# A nanobody against a family 2 glycosyl transferase

A tyrosine sits in a loop of this Enterobacterales family 2 glycosyl transferase, beside a helical patch rich in alanine, valine and leucine. That surface is the site for our nanobody. Every structure and every verdict on binding here comes from prediction, with nothing measured.

Target: MFSVLMSLYIKENPNYLKCCLDSLVIQSLKPSEVVIVYDGDVGEKLSLVVDSFQDKLPLKIIKLKDNVGLGIALKIGLSHCSYNIVARMDTDDICKPERFEKQLGIMNKEPSLVMLGSGIIEFDEQNNQREKVLPCEKNKILEFSKLKNPFNHMTVVFRKNEILAVGGYQDHLFMEDYNLWLRLLAAGYELRNIKDILVDARVGTDMVKKRKGLRYIKSEYKLMKIKNELNITGFFEGVGIFIFRSLTRLLPTSLLEKLYNKDRTSINGIYK

Starting nanobody: EVQLVESGGGLVQAGGSLRLSCVASGITFKKGFMAWYRQPPGNERDWVATILGKFIFYADSVKGRFTVSRDNAKNTLYLQMNSLEPEDTATYYCWDNAARIWGQGTLVTVSS

Here is the predicted structure of the unmutated complex.
């Protein structure tokens, strides 16, 4: 028994949403509940797509009056999940048919495991594909988390009670997931990735633009403070990482795309 | 051996205050993840508040009314509960995540 948690907002593509929901319908292990938070008015086109799945999926719609952002939307949505095991899903991504069977199988066999992530295939409108796999072992996840986001958010399956006990989702623009992962790691919870590719994730030029500018740097600063306050990094190490990450966010968009693409396959050289 | 013992519960009128204590033995209290939970009559345990290193988080239903503090010298976690409401009636439990143990609980009854 598990819930799927998604947040939907007005700028989502209706065709992408349909593909996302279709991928939930074909799962070998069906979700017991699909919680979709409408983060403000989502418009007629998107709501009609969701409504067309009413007889195919166990939908639970939570309508918010105003757009509150991903972190707060997921915080609210999580409180409406009926089951303690929750699978995260982005509304423009596609789950592999075996995703839930595989991830729930592991979670059910290992009661001490709080969160499980997986690898993804990133794909664009030209159908170019890139694999993204993250460290699987506890110690490597912790070390990786000092510099980079250690989980693919659209792949995680977690235990709601433990997420809530570290404060749940918080308002942290662009980094709502990374913020949460750092708190789970600091709490000493068992977190893991598997190498299996369980989600096809859409990417576009807009993703790179969102990871640029002073608003993003302000979020990086908050992230640095959290790492230090959680004793994940020391003060000087944290400042160094902040400076490094912030400088890369000021680069021209074309250079950021090159770095972003390289980061998806392997991170060597430049950082060493 | 790790043990947690809660105390300070009792009967109080709505609007009143109570201070709960959780005394720990057999653990290094200083940097651990500890939490307060409560179990209303006939219901499941609900998370109330967490202390995680320097961070303190509160459930929305208690934010602004409850305060968590820790005295490492006394190996004690506190929950100061102000502006109590009948809905706060529950058995309150202390949780230590590293040892994965609960205390025995202390009953708080808030009368209207």
């Amino acid at each position: 028994m598990f819930s799927v948690l998604m947040s939907l907002y007005i700028k989502e593509n209706p065709n992408y949403l349909k593909c996302c929901l279709d991928s939930l319908v074909i799962q070998s292990l069906k979700p017991s509940e699909v919680v979709i938070v409408y983060d403000g008015d989502v418009g007629e086109k998107l709501s009609l797509v969701v409504d067309s799945f009413q007889d195919k999926l166990p939908l639970k719609i939570i309508k918010l009056k105003d757009n509150v952002g991903l972190g707060i939307a997921l915080k609210i949505g999580l409180s409406h999940c009926s089951y303690n095991i929750v699978a995260r899903m982005d509304t423009d991504d596609i789950c592999k048919p075996e995703r839930f069977e595989k991830q729930l199988g592991i979670m059910n066999k290992e009661p001490s495991l709080v969160m499980l992530g997986s690898g993804i295939i990133e794909f664009d409108e030209q159908n170019n594909q890139r694999e993204k796999v993250l460290p699987c072992e506890k110690n490597k996840i912790l070390e990786f988390s000092k510099l980079k986001n250690p989980f693919n958010h659209m792949t995680v399956v977690f235990r709601k009670n433990e997420i809530l006990a570290v404060g749940g989702y918080q308002d942290h623009l662009f980094m709502e997931d990374y913020n949460l992962w750092l708190r789970l790691l600091a709490a000493g919870y068992e977190l893991r990735n598997i190498k299996d590719i369980l989600v096809d994730a859409r990417v576009g030029t807009d993703m790179v633009k969102k990871r640029k500018g002073l608003r993003y740097i302000k979020s990086e600063y908050k992230l640095m403070k959290i790492k230090n306050e959680l004793n994940i990094t020391g003060f000087f190490e944290g400042v160094g990482i902040f400076i490094f990450r912030s400088l890369t966010r000021l680069l021209p968009t074309s250079l950021l795309e090159k770095l972003y693409n390289k980061d998806r396959t392997s991170i060597n050289g430049i950082y060493k | 051996e790790v043990q947690l013992v809660e105390s300070g519960g009792g009967l109080v009128q709505a609007g009143g205050s109570l201070r709960l204590s959780c005394v720990a033995s057999g653990i290094t209290f200083k940097k651990g993840f500890m939490a307060w939970y409560r179990q209303p009559p006939g219901n499941e345990r609900d998370w109330v508040a967490t202390i995680l290193g320097k961070f303190i988080f509160y459930a929305d239903s208690v934010k602004g009314r409850f305060t968590v503090s820790r005295d490492n010298a006394k190996n004690t976690l506190y929950l100061q509960m102000n502006s109590l409401e009948p809905e706060d009636t529950a058995t309150y439990y202390c949780w230590d995540n590293a040892a994965r143990i609960w205390g025995q609980g202390t009953l708080v009854t808030v009368s209207s």

Numbering runs sequentially along each chain, without an antibody scheme. Mutations are always in the nanobody, and each variant is compared with the reference, the best design so far.

## Lysine at 33, phenylalanine at 52, tryptophan at 100

The first variant has lysine in place of Phe33 (CDR1), phenylalanine in place of Leu52 (CDR2) and tryptophan in place of Arg100 (CDR3). On the target, Phe33 covers Ala165, Val166, Ala187 and Tyr189; Leu52 meets Arg183, Ala186, Ala187 and Leu230; and Arg100 grazes Ser112.

The combination is computed to be highly unfavorable, and no reliable complex emerges. Placing a charge against nonpolar surface is one plausible cause.

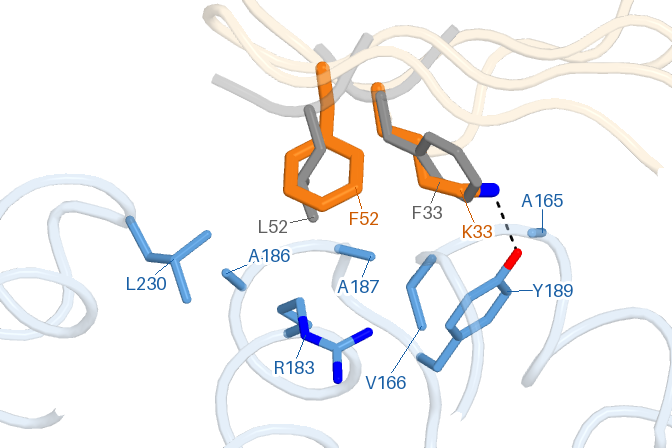
Phenylalanine in place of Leu52 and lysine in place of Phe33 near target Ala187 and Tyr189, with old side chains gray, new ones orange and target residues blue. These views use one predicted model apiece and draw its polar contacts as dashes; the text counts only contacts that most of the models share.

## Glutamine at 50, arginine at 54

In CDR2, glutamine goes in place of Thr50, which hydrogen-bonds to the backbone of target Ala165, and arginine in place of Lys54, which brushes target Glu229.

The modelled interface deteriorates sharply, leaving the nanobody's placement uncertain. Glutamine may be too long to reproduce threonine's close hydrogen bond.

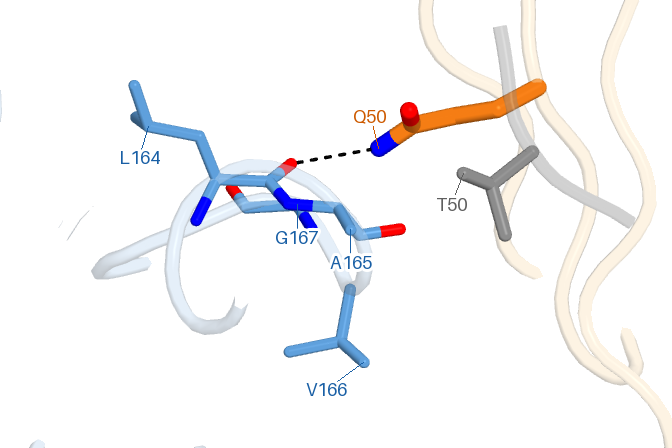
Glutamine in place of Thr50, with target Leu164 through Gly167.

## Isoleucine at 50, lysine at 55

Here isoleucine stands in place of Thr50, the partner of target Ala165, and lysine in place of Phe55, a CDR2 ring resting against target Ile226, Glu229 and Leu230.

The calculation strongly disfavors the pair and finds no dependable arrangement. Losing either the hydroxyl or the ring could be responsible.

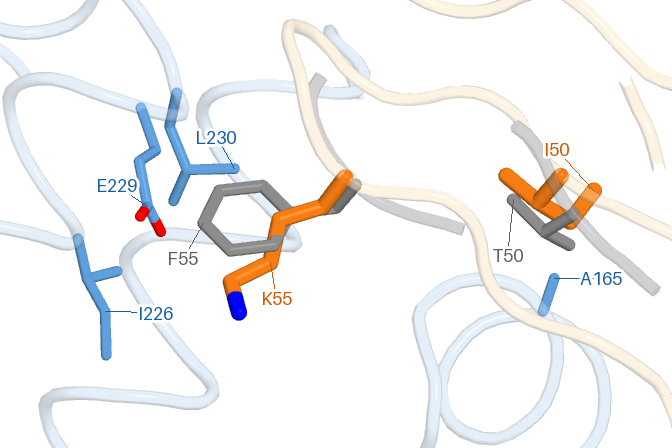
Lysine in place of Phe55 and isoleucine in place of Thr50, with target Ala165, Ile226, Glu229 and Leu230.

## Histidine at 54

This variant carries only histidine in place of Lys54, at the fringe of target Glu229.

It performs about as well as the reference in silico and is not adopted. Histidine finds no lasting partner and Phe55 loses target Ile226, so neither original contact seems essential.

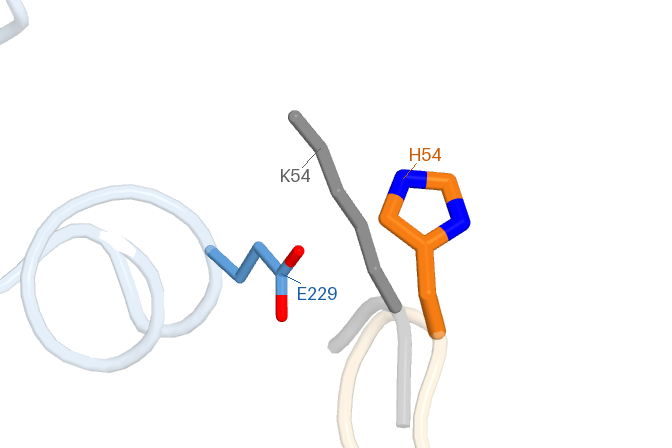
Histidine in place of Lys54, with target Glu229.

## Isoleucine at 100

Next comes isoleucine in place of Arg100, which only skims target Ser112.

The modelled interaction is essentially unchanged, and the reference stays. Isoleucine makes no consistent contact, suggesting a peripheral position.

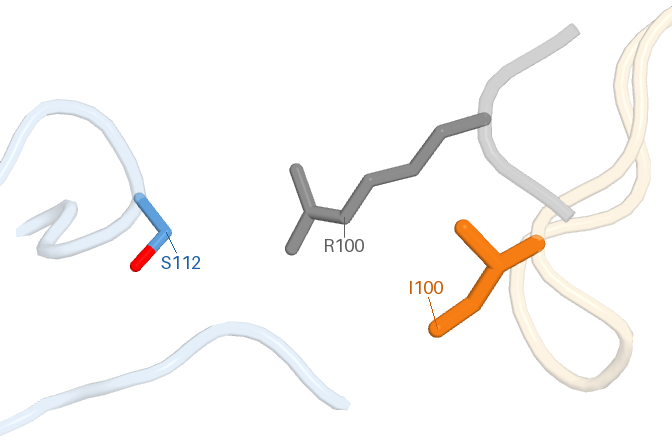
Isoleucine in place of Arg100, with target Ser112.

## Asparagine at 52

Asparagine in place of Leu52 alters the side chain lying among target Arg183, Ala186, Ala187 and Leu230.

The modelled interaction gets weaker. Asparagine holds no stable contact and the nanobody moves, losing contacts with target Tyr189 and Ile226 and the hydrogen bond from its Asn97 to target Ala187. The two side chains are similar in size, so this spot probably needs a nonpolar one.

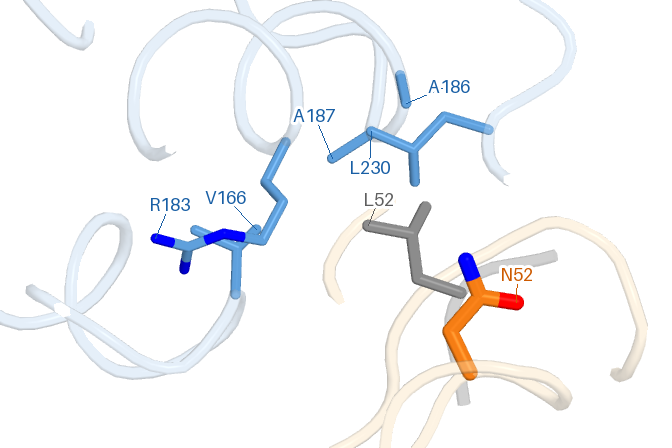
Asparagine in place of Leu52, with target Arg183, Ala186, Ala187 and Leu230.

## Phenylalanine at 52, tyrosine at 100

Now phenylalanine is in place of Leu52, in that same patch, and tyrosine in place of Arg100, beside target Ser112.

The variant underperforms in silico. Tyrosine settles against Ser112, and framework Arg45 gains a backbone hydrogen bond to target Asn161, but both the new phenylalanine and Phe57 miss target Arg183. A rigid ring may fit less well than leucine, though the change is not tested alone.

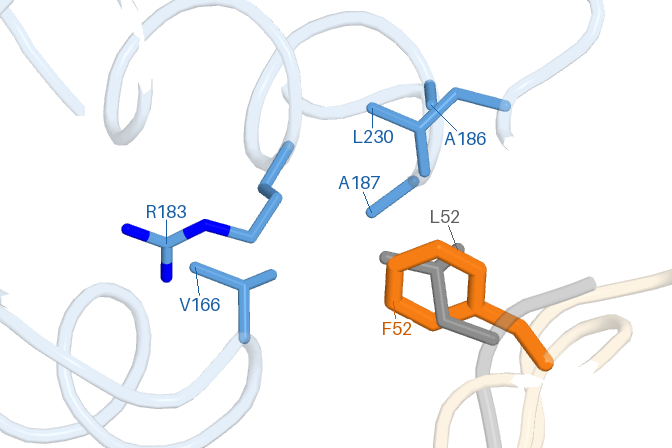
Phenylalanine in place of Leu52, with target Arg183, Ala186, Ala187 and Leu230.

## Isoleucine at 50, leucine at 55, serine at 100

This variant puts isoleucine in place of Thr50, leucine in place of Phe55 and serine in place of Arg100. The originals touch target Ala165, the Ile226–Leu230 stretch and, faintly, Ser112, respectively.

The result is computed to be very unfavorable, with no trustworthy binding geometry. Every variant lacking Thr50 has fared this way, which implicates its hydrogen bond, although each carries other mutations.

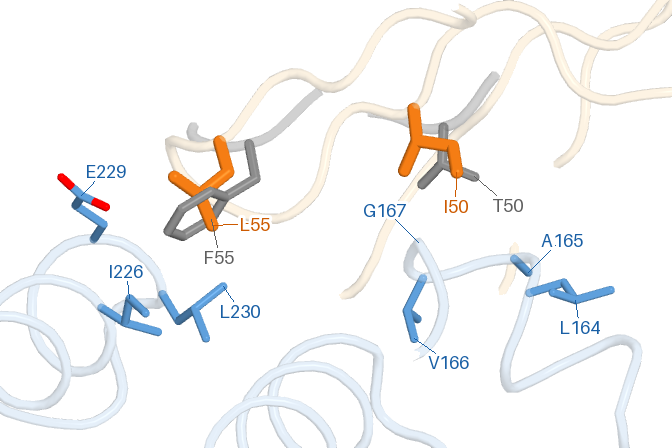
Leucine in place of Phe55 and isoleucine in place of Thr50, with target Ala165, Ile226, Glu229 and Leu230.

## Tyrosine at 52, leucine at 57

Tyrosine in place of Leu52, which sits by target Ala186 and Leu230, comes with leucine in place of Phe57, a CDR2 ring over target Val166, Gly167 and Arg183.

The modelled interface deteriorates badly and cannot be placed with confidence. Crowding at 52 is a possible reason, but the mutation at 57 may contribute.

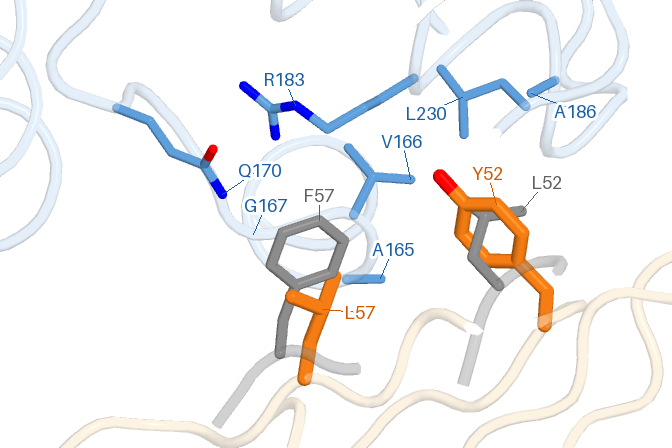
Tyrosine in place of Leu52 and leucine in place of Phe57, with target Val166, Arg183, Ala186 and Leu230.

## Glutamine at 97

The sole mutation is glutamine in place of Asn97, a CDR3 residue that hydrogen-bonds to the backbone of target Ala187 and leans on Tyr189.

The calculation favors it, and it becomes the reference. Glutamine keeps the Tyr189 contact but drops the hydrogen bond, while Leu52 loses target Ala187. The contacts do not explain the gain.

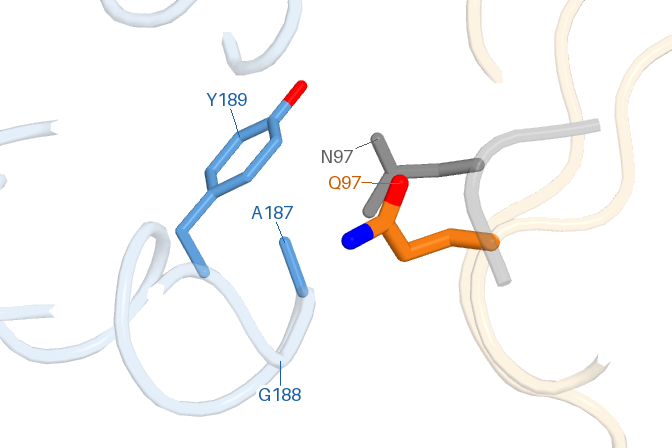
Glutamine in place of Asn97, with target Ala187, Gly188 and Tyr189.

## Isoleucine at 52, alanine at 54, aspartate at 57

On the Gln97 background, isoleucine goes in place of Leu52, alanine in place of Lys54 and aspartate in place of Phe57. On the target, Leu52 currently touches Arg183, Ala186 and Leu230; Lys54 grazes Glu229; and Phe57 covers Val166, Gly167 and Arg183.

The computed outcome is about level, so the reference stands. Isoleucine contacts target Val166, Ala186, Ala187 and Leu230, alanine's backbone hydrogen-bonds with that of Glu229, and aspartate bonds to Gln170. Framework Trp47 also gains a hydrogen bond to target Ala165. These polar contacts may offset the missing ring.

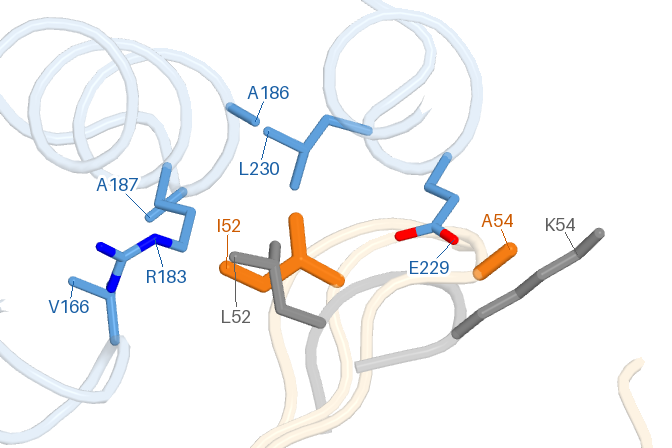
Isoleucine in place of Leu52 and alanine in place of Lys54, with target Val166, Ala186, Glu229 and Leu230.

## Asparagine at 53, methionine at 57

Asparagine in place of Gly53, a CDR2 residue with no regular target partner, is paired with methionine in place of Phe57, the ring over target Val166, Gly167 and Arg183.

The modelled interaction gets much weaker. Asparagine hydrogen-bonds to the backbone of target Leu230 and touches Asn231, while methionine meets Gly167 and Gln170. Leu52, however, loses target Ala186, so the new contacts may come at the cost of central packing.

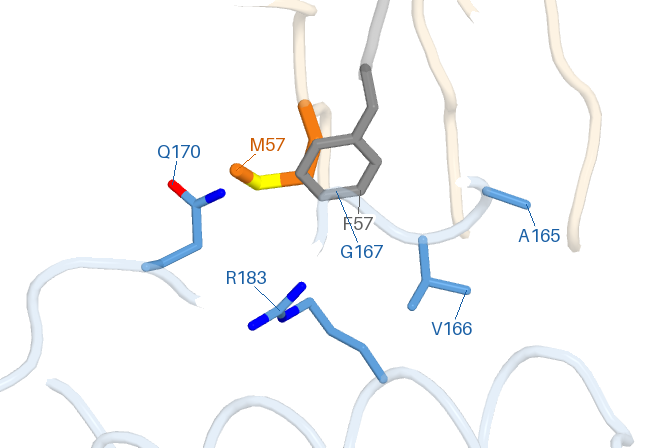
Methionine in place of Phe57, with target Val166, Gly167, Gln170 and Arg183.

## Valine at 53, arginine at 54

This time valine stands in place of Gly53, which lacks a steady contact, and arginine in place of Lys54, at the edge of target Glu229.

The pair outperforms the reference in silico and is carried forward. Valine rests on target Leu230, Leu52 adds target Val166 and Ala187, and arginine still only brushes Glu229. Fuller nonpolar packing is the likely reason, although neither mutation is isolated.

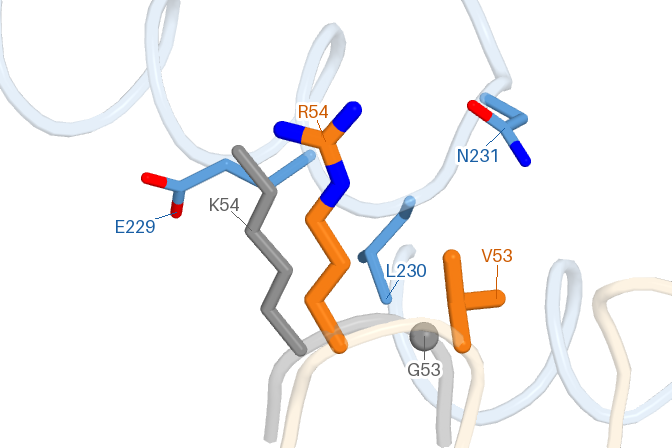
Valine in place of Gly53 and arginine in place of Lys54, with target Glu229, Leu230 and Asn231.

## Asparagine at 31, leucine at 33 and 34

CDR1 receives asparagine in place of Lys31, leucine in place of Phe33 and leucine in place of Met34. Lys31 skims target Asn231, Phe33 now touches target Ala187 and Tyr189, and Met34 has no persistent partner.

The modelled interface improves, and all three are kept. Their contacts are unchanged, leaving the gain unexplained, but position 33 apparently needs no aromatic ring.

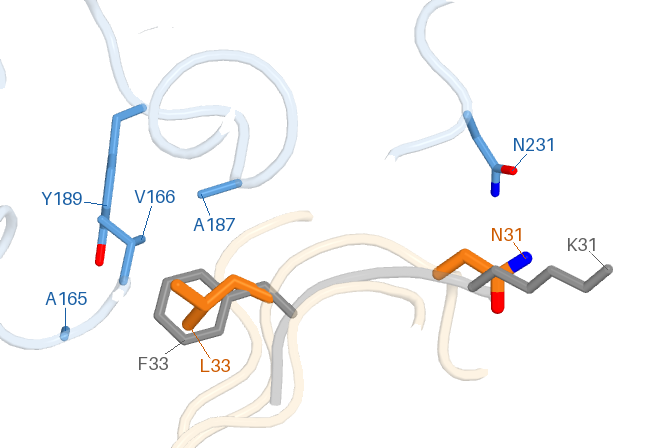
Leucine in place of Phe33 and asparagine in place of Lys31, with target Ala187, Tyr189 and Asn231.

## What this target wants

The best design combines Asn31, Leu33, Leu34, Val53, Arg54 and Gln97. Its interface is confidently predicted and computed to be far more favorable than the starting one.

Final nanobody: EVQLVESGGGLVQAGGSLRLSCVASGITFKNGLLAWYRQPPGNERDWVATILVRFIFYADSVKGRFTVSRDNAKNTLYLQMNSLEPEDTATYYCWDQAARIWGQGTLVTVSS

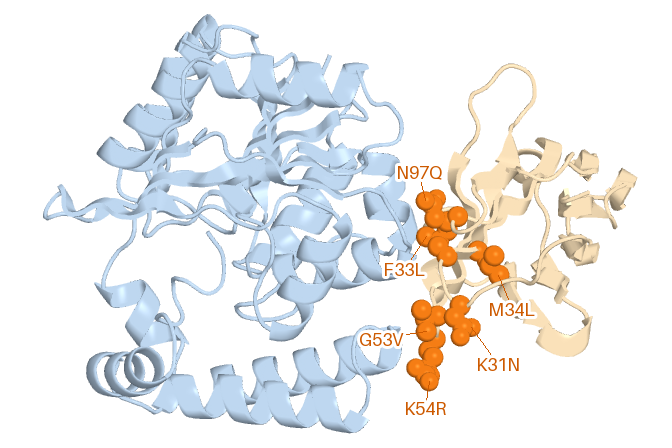
The final complex, with the target pale blue, the nanobody pale orange and side chains that differ from the start as orange spheres.

The predictions favor a largely nonpolar face centered on CDR2. Position 52 suits a branched aliphatic side chain like leucine, spanning target Val166, Arg183, Ala186, Ala187 and Leu230, with Val53 and Phe55 also covering Leu230. Thr50 supplies a short hydrogen bond to the backbone of target Ala165, and Trp47 and Phe57 cover the surrounding residues. Leu33 and Gln97 meet target Tyr189. Positions 54 and 100 look tolerant, and 57 accepts aspartate alongside other changes.

The calculations argue against asparagine at 52. Less directly, because these come in combinations, they disfavor rings at 52, lysine at 33, asparagine at 53, leucine or methionine at 57, and replacing Thr50 or Phe55. Extra hydrogen bonds do not reliably improve predicted binding here, and preserving the nonpolar center appears to matter more.